The target, a Mor transcription activator domain-containing protein from Crocosphaera watsonii (possibly just one domain of it): MDIWDKVDFNLFPSTLQELACHVGEDGMRALARDYRGQRIYVPKSRLENHFLLNTLSKEALIDWSQAQGGLYFHVPLCKSVLDERRNSEIKEKRASGWSFCDLMSHFNLSRATLQLIVN

The starting design, a 67-residue minibinder: KKPLSKKELKLEEQLEELRAEFNRLSFMIVTSGYKMTEKAFERLLKRLQQVEDEYDAVYEEYEKAQQ

This is the structural model for those sequences.
Amino acid sequence: MDIWDKVDFNLFPSTLQELACHVGEDGMRALARDYRGQRIYVPKSRLENHFLLNTLSKEALIDWSQAQGGLYFHVPLCKSVLDERRNSEIKEKRASGWSFCDLMSHFNLSRATLQLIVN
Amino acid sequence: KKPLSKKELKLEEQLEELRAEFNRLSFMIVTSGYKMTEKAFERLLKRLQQVEDEYDAVYEEYEKAQQ
């Protein structure tokens, strides 16, 4: 399962939660996955073969265009949310008995970094 | 359906060129927009909106030619 499918909706920045009203939750999660930290121009008109169709359904792109066409959207990094969830998971697994070796392998982090998170 | 007229073919070619330019500029915002100066970004947005408006105008002519 993609990490973007696993993150609780309520942990996304409010601007992304609001975006879901236009592109749907699946569309919002896909945009966060593919475009975090980037700016997207929202097309004003029907544009077949638009590169956003690699990420959004045609219906979601049409709905977004009708609501916000001609504007741009800054997709948040979501780094703090993802770091907080990752760090909470690390703390849970450590408390449940995971070794640092297991944590290093699972999270692909240095021991020094893990010591900072759990301590 | 019936073959496209010479006018329709010219308009289709224009639409393809404008769509390609629009997609290129839109993608440039995605790949490079975060590191542009505000002035450069505003110029890119203005150009993008101009291309989009031109596309819509050519598209209306294309639809009329199909009637």

The site centred on a target strand bearing Arg39, Ile40 and Tyr41, and on the following loop from Pro43 to His50, with Tyr35, Phe51 and Tyr72 adding aromatic surface. The binder laid two helices across it. All the structures and binding effects described here were computed, and none was measured. Each mutant was made from the working design, the best binder so far, and compared with it.

The first mutant had tryptophan in place of Arg19, a first-helix residue that rested against the target's Glu48. It was predicted to bind more tightly and became the working design. The indole lay against target Arg46 and Asn49 instead, probably offering the loop a broader, more rigid surface.

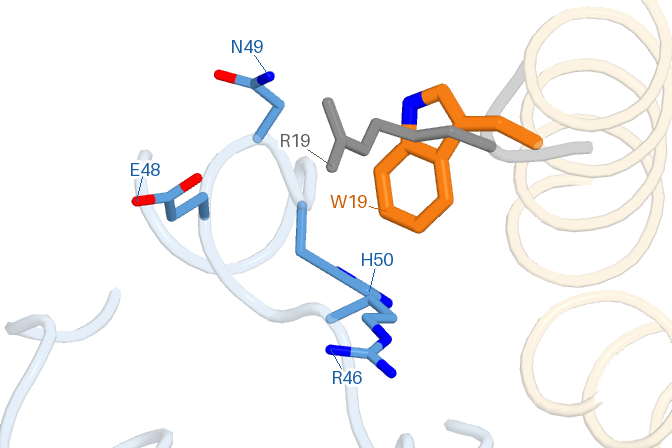
Tryptophan in place of Arg19 near target Arg46, Glu48, Asn49 and His50, with the old side chain gray, the new one orange and the target's residues blue. Each close-up shows one of several predicted models, with close polar atoms joined by dashes; the text goes by what most predictions agree on, which may be fewer bonds.

Next came valine in place of Ile29, which touched target Arg39. The modelled interface improved, and the mutation was kept. Valine reached the target's Ile40 and Tyr41 as well as Arg39, although binder Leu45 came away from Tyr41. The shorter side chain may have let the helix settle closer to the strand.

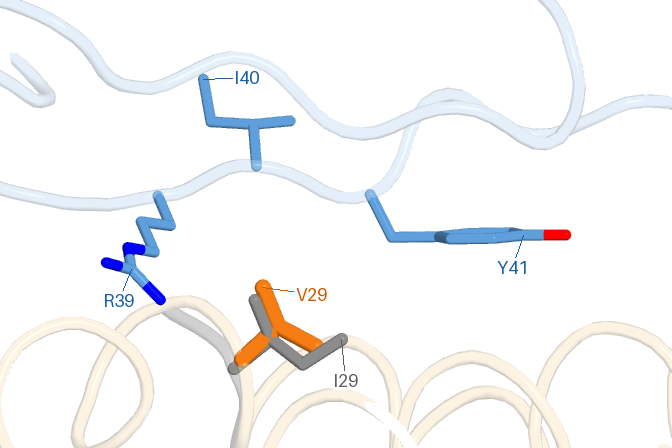
Valine in place of Ile29, with target Arg39, Ile40 and Tyr41.

Glutamate was tried in place of Ser26, which sat against target Phe51. Predicted affinity decreased sharply, and the binder could not be placed reliably. A larger, charged group probably fitted poorly beside the aromatic ring.

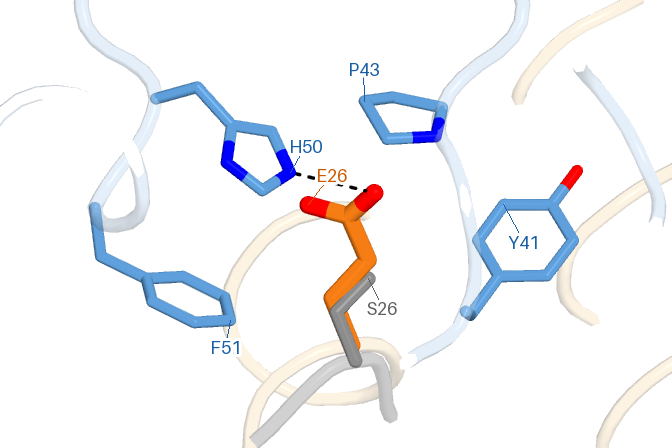
Glutamate in place of Ser26, with target Tyr41, Pro43, His50 and Phe51.

Another mutant had leucine in place of Val29, which lay along target Arg39, Ile40 and Tyr41. The predicted loss was large. Leucine missed Tyr41, and the backbone of binder Gly33 lost a hydrogen bond to Arg39, though binder Phe22 and Leu45 picked up contacts. Like isoleucine, leucine may have been too bulky for a close approach.

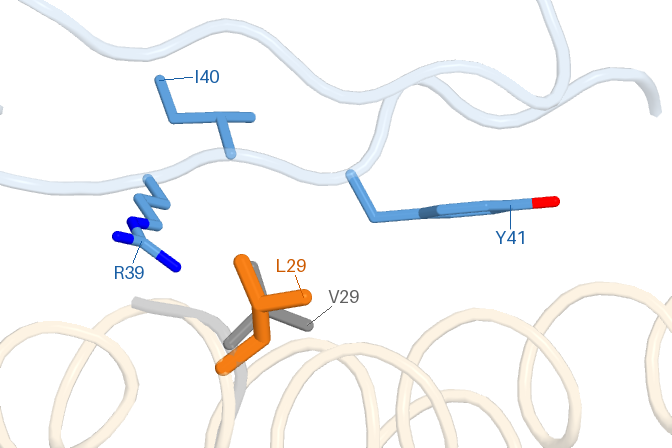
Leucine in place of Val29, with target Arg39, Ile40 and Tyr41.

On the second helix, glutamine went in place of Tyr55, whose ring leaned on target Arg46. Predicted binding hardly changed, and tyrosine stayed. Glutamine only grazed the arginine, so the ring's contact either mattered little or was offset by a new one between binder Phe22 and target Pro43.

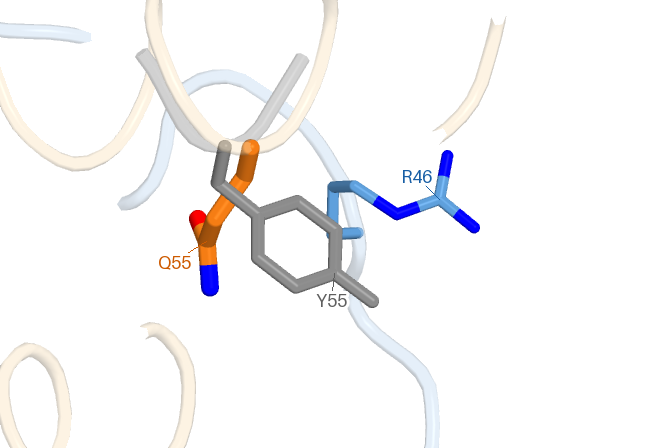
Glutamine in place of Tyr55, with target Arg46.

Lysine in place of Glu13 reversed a first-helix charge that had no lasting contact with the target. Predicted affinity was about the same, and the mutation was not kept. Lysine also stayed clear of the target, which likely explained the indifference.

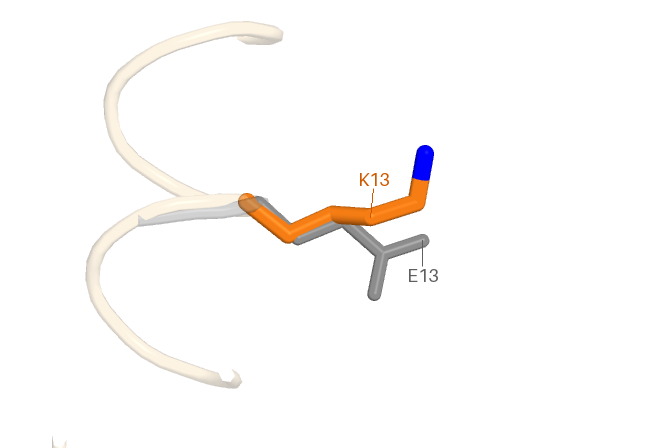
Lysine in place of Glu13, with no target residue near enough to draw.

Histidine was then put in place of Glu52. This second-helix glutamate lay against target Tyr41, Pro43 and Lys44, and hydrogen-bonded to Tyr41 and to the backbone of Lys44 and Ser45. The mutant was predicted to bind far more weakly and had no dependable binding mode. A carboxylate can accept several hydrogen bonds at once, an arrangement that an imidazole probably could not reproduce.

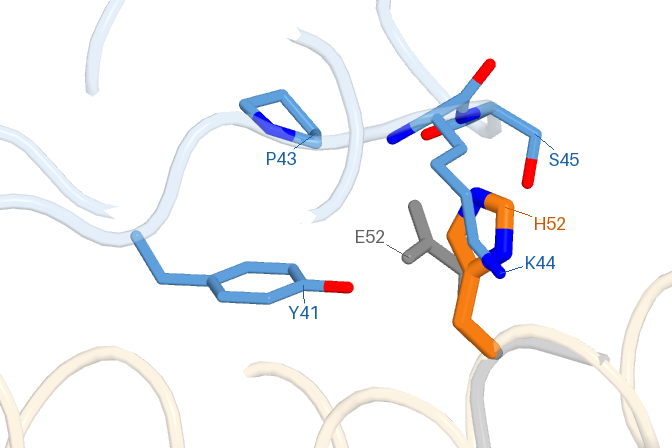
Histidine in place of Glu52, laid onto the earlier design's pose, with target Tyr41, Pro43, Lys44 and Ser45.

A double mutant combined serine in place of that loop-binding Glu52 with aspartate in place of Tyr55, the neighbour of target Arg46. The modelled interface deteriorated severely, leaving the binder's position uncertain. Serine was probably too short to bridge Tyr41 and the loop, but the two mutations' effects could not be separated.

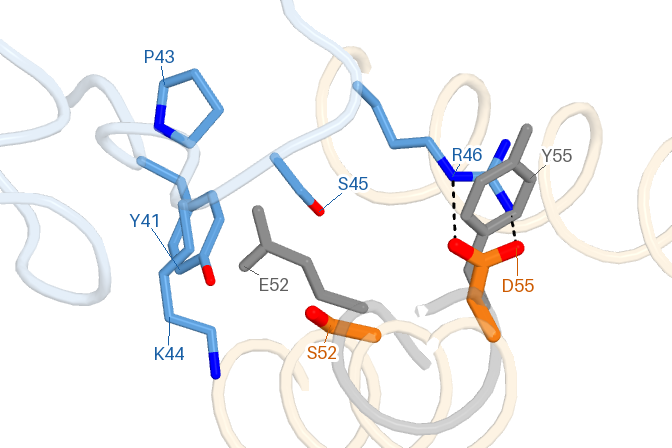
Serine in place of Glu52 and aspartate in place of Tyr55, with target Tyr41 and Pro43 through Arg46.

Aspartate in place of Glu52 offered target Tyr41 and the loop backbone the same charge on a shorter arm. This was predicted to diminish binding greatly. Aspartate still hydrogen-bonded to Tyr41 and the Lys44 backbone, and even formed a salt bridge with target Arg46. However, it lost Pro43 and the Ser45 backbone, while binder Gln49 slipped off Tyr41. The position seemed to need glutamate's reach as well as its charge.

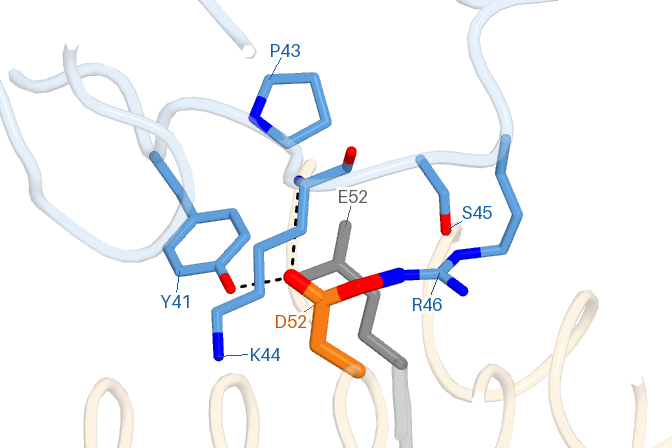
Aspartate in place of Glu52, with target Tyr41 and Pro43 through Arg46.

Aspartate in place of Tyr34, which only brushed target Gly37 and Arg39, came together with methionine in place of Glu52, the partner of Tyr41 and the loop. A large predicted loss followed, with no trustworthy placement of the binder. Methionine has length but no carboxylate, a plausible cause, though Asp34 may have contributed.

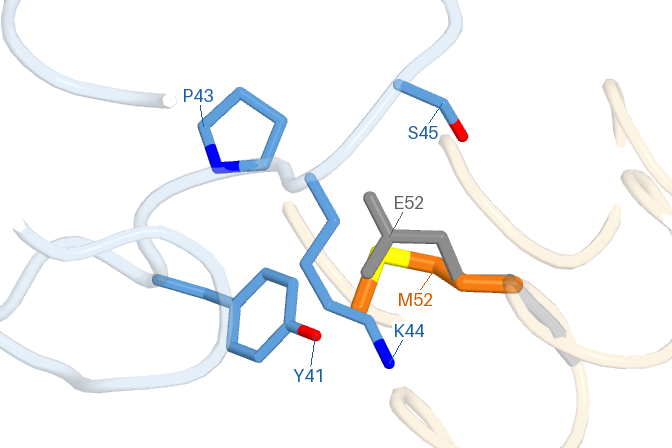
Methionine in place of Glu52, laid onto the earlier design's pose, with target Tyr41, Pro43, Lys44 and Ser45.

The next mutant carried phenylalanine in place of Leu45, which touched target Tyr72, and glutamate in place of Gln49, which lay on target Tyr41 and hydrogen-bonded to the Gly70 backbone. Predicted affinity decreased steeply, and the complex was poorly defined. The ring may have crowded Tyr72, or the loss of glutamine's hydrogen-bond donor may have mattered; neither mutation was tested alone.

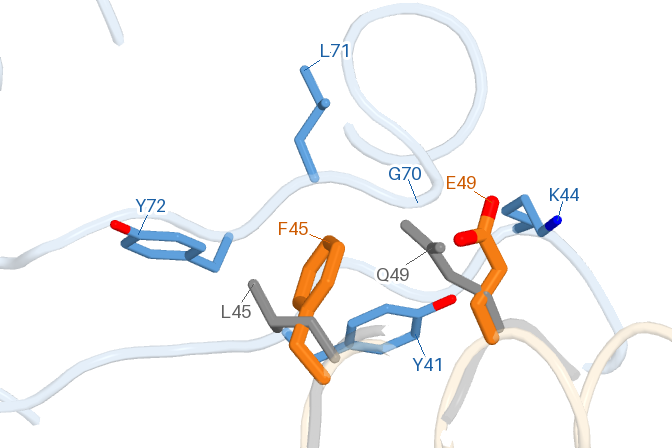
Phenylalanine in place of Leu45 and glutamate in place of Gln49, with target Tyr41, Lys44, Gly70, Leu71 and Tyr72.

Valine went in place of the binder's Phe41, which rested on target Arg39 and Tyr72. The mutant was predicted to bind much more weakly. Valine kept both neighbours and added a backbone hydrogen bond to Tyr72, but among other shifts, binder Val29 traded target Tyr41 for Tyr72 and Gly33 lost its bond to Arg39. The large ring may have held the helices in register on the target.

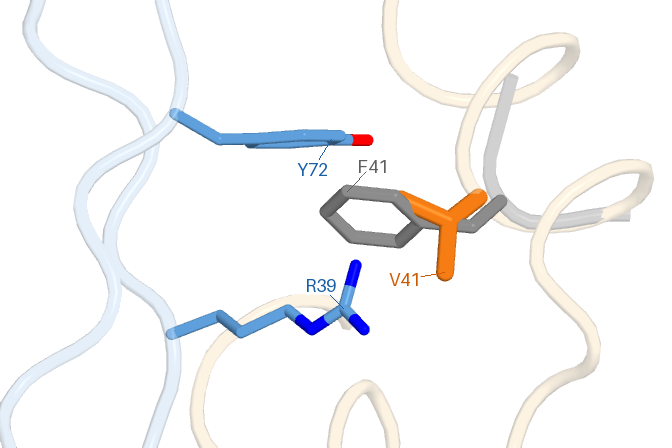
Valine in place of Phe41, with target Arg39 and Tyr72.

Proline was tried in place of Val30, which nestled among target Tyr35, Gln38 and Phe51. The modelled interface deteriorated badly. Proline touched the same residues, but the bond from binder Gly33 to target Arg39 disappeared. Lacking an amide hydrogen, proline probably distorted the end of the first helix.

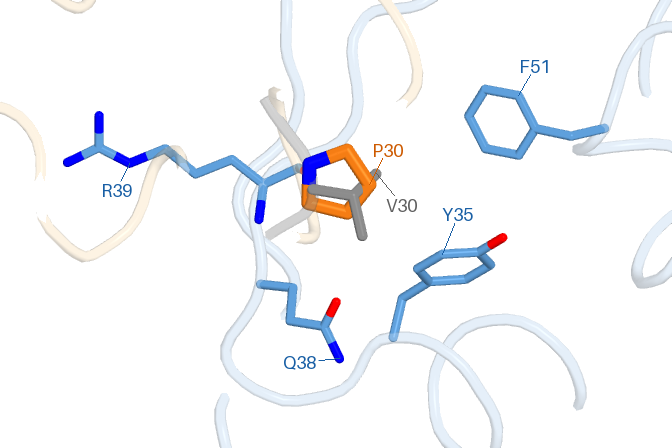
Proline in place of Val30, with target Tyr35, Gln38, Arg39 and Phe51.

Glycine in place of Phe22, which contacted target Tyr41 and His50, was paired with histidine in place of Gly33, whose backbone bonded to target Arg39. The pair was predicted to diminish binding severely. Gly22 made no persistent contact and His33 only skimmed Arg39. Binder Val29 also lost Tyr41, and Glu52 lost the target's Ser45 backbone. Either mutation could have loosened the fit.

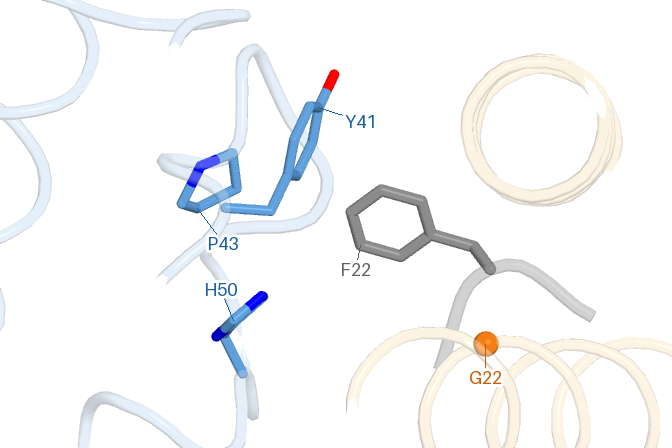
Glycine in place of Phe22, with target Tyr41, Pro43 and His50.

Aspartate in place of Ser26 put a short acid where the serine met target Phe51. The predicted loss was large, and no reliable arrangement emerged. Even a compact carboxylate may have been too costly to shield from water here.

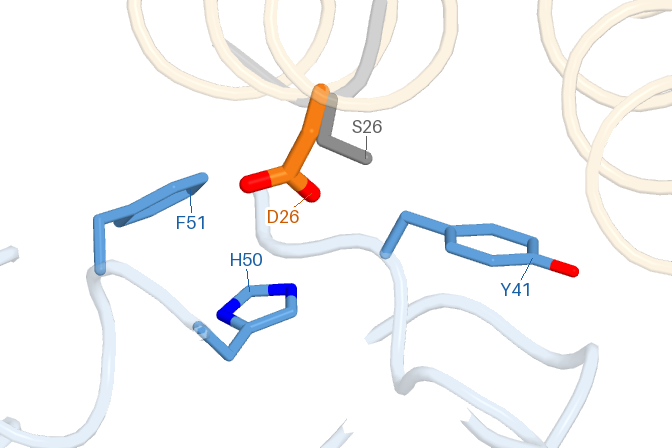
Aspartate in place of Ser26, laid onto the earlier design's pose, with target Tyr41, His50 and Phe51.

Lysine in place of Ser26 brought a positive charge to the same contact with target Phe51. Predicted affinity decreased drastically, again without a well-defined complex. With both signs disfavoured, the spot appeared to suit a small, neutral residue, although size and charge were never varied separately.

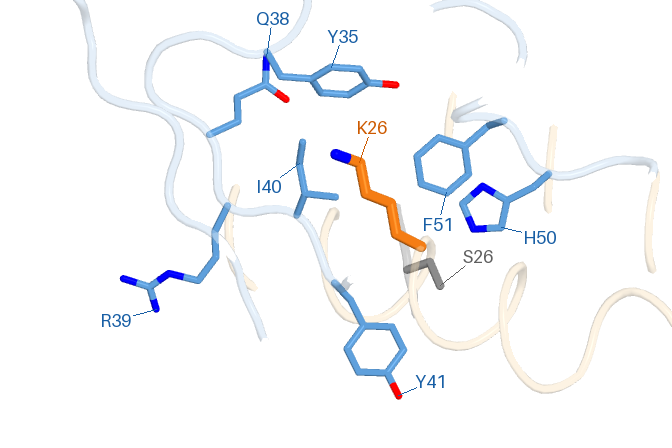
Lysine in place of Ser26, with target Tyr35, Gln38 through Tyr41, His50 and Phe51.

Threonine in place of Asn23, which lightly touched target Phe51, was combined with valine in place of Leu48, which lay against target Tyr41. Together they were predicted to boost binding, and both entered the working design. The new residues made much the same contacts as the old, so the contacts did not explain the gain, and neither mutation could be credited alone.

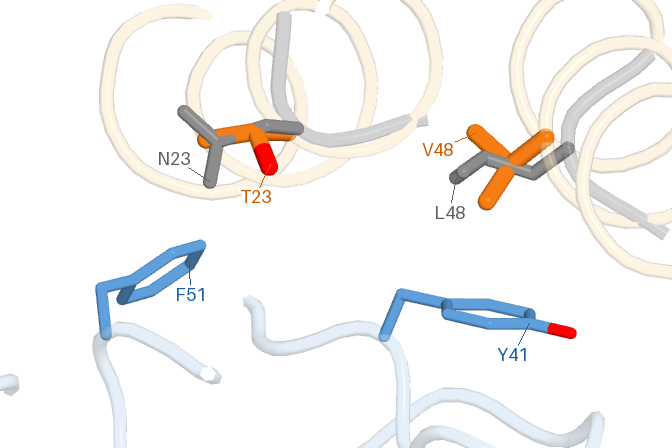
Valine in place of Leu48 and threonine in place of Asn23, with target Tyr41 and Phe51.

Isoleucine in place of Val30 was tried with histidine in place of Gln49. Val30 sat among target Tyr35, Gln38 and Phe51 and now shared a main-chain hydrogen bond with Arg39, while Gln49 met target Tyr41 and the Gly70 backbone. The mutant was predicted to bind far more weakly and was set aside. Histidine preserved glutamine's contacts, whereas isoleucine added target Ile40 but lost the main-chain bond. Extra bulk may have pushed the helix off the strand, though histidine could have shared the blame.

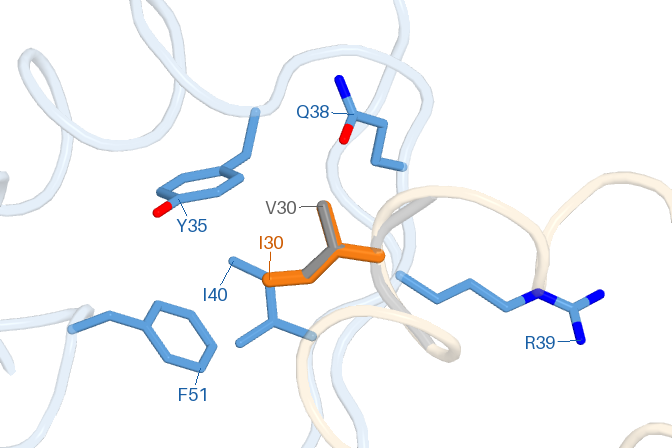
Isoleucine in place of Val30, with target Tyr35, Gln38, Arg39, Ile40 and Phe51.

The best design overall thus carried Trp19, Thr23, Val29 and Val48. It was predicted to bind far more tightly than the starting design, and its interface was modelled with confidence.

Its sequence: KKPLSKKELKLEEQLEELWAEFTRLSFMVVTSGYKMTEKAFERLLKRVQQVEDEYDAVYEEYEKAQQ

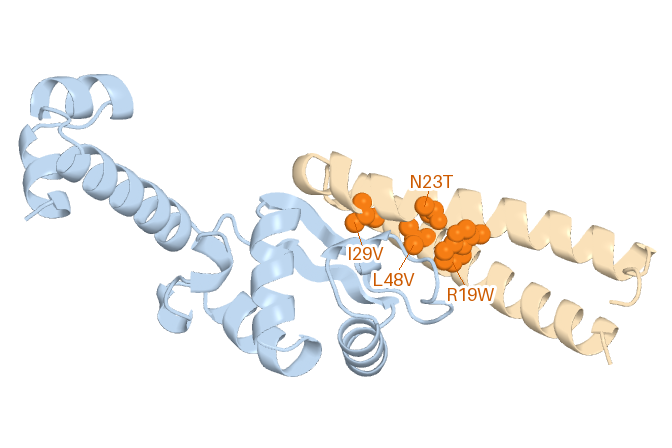
The whole final complex, with the target pale blue, the binder pale orange and the side chains that differ from the start as orange spheres.

Against this target, the predictions favoured compact side chains where the binder's first helix met the strand and Phe51: serine at 26 and valines at 29 and 30, with the backbones of Val30 and Gly33 bonded to target Arg39. Around these, the favoured design had aromatic residues, with Trp19 on target Asn49, Phe22 on Tyr41, Phe27 on Phe51, and Phe41 on Arg39 and Tyr72. Thr23 and Val48 were favoured as a pair.

On the second helix, the clearest preference was for glutamate at 52, linking target Tyr41 to the loop backbone. Binder Leu45 and Gln49 were best left alone, on the evidence of double mutants only. Asp53 and Asp56, never mutated, formed salt bridges with target Lys44 and Arg46, and binder positions 13 and 55 tolerated the changes tried. The predictions argued against charged residues at 26, extra bulk at 29 and perhaps 30, proline at 30, shrinking Phe41, and replacing Glu52, even with aspartate.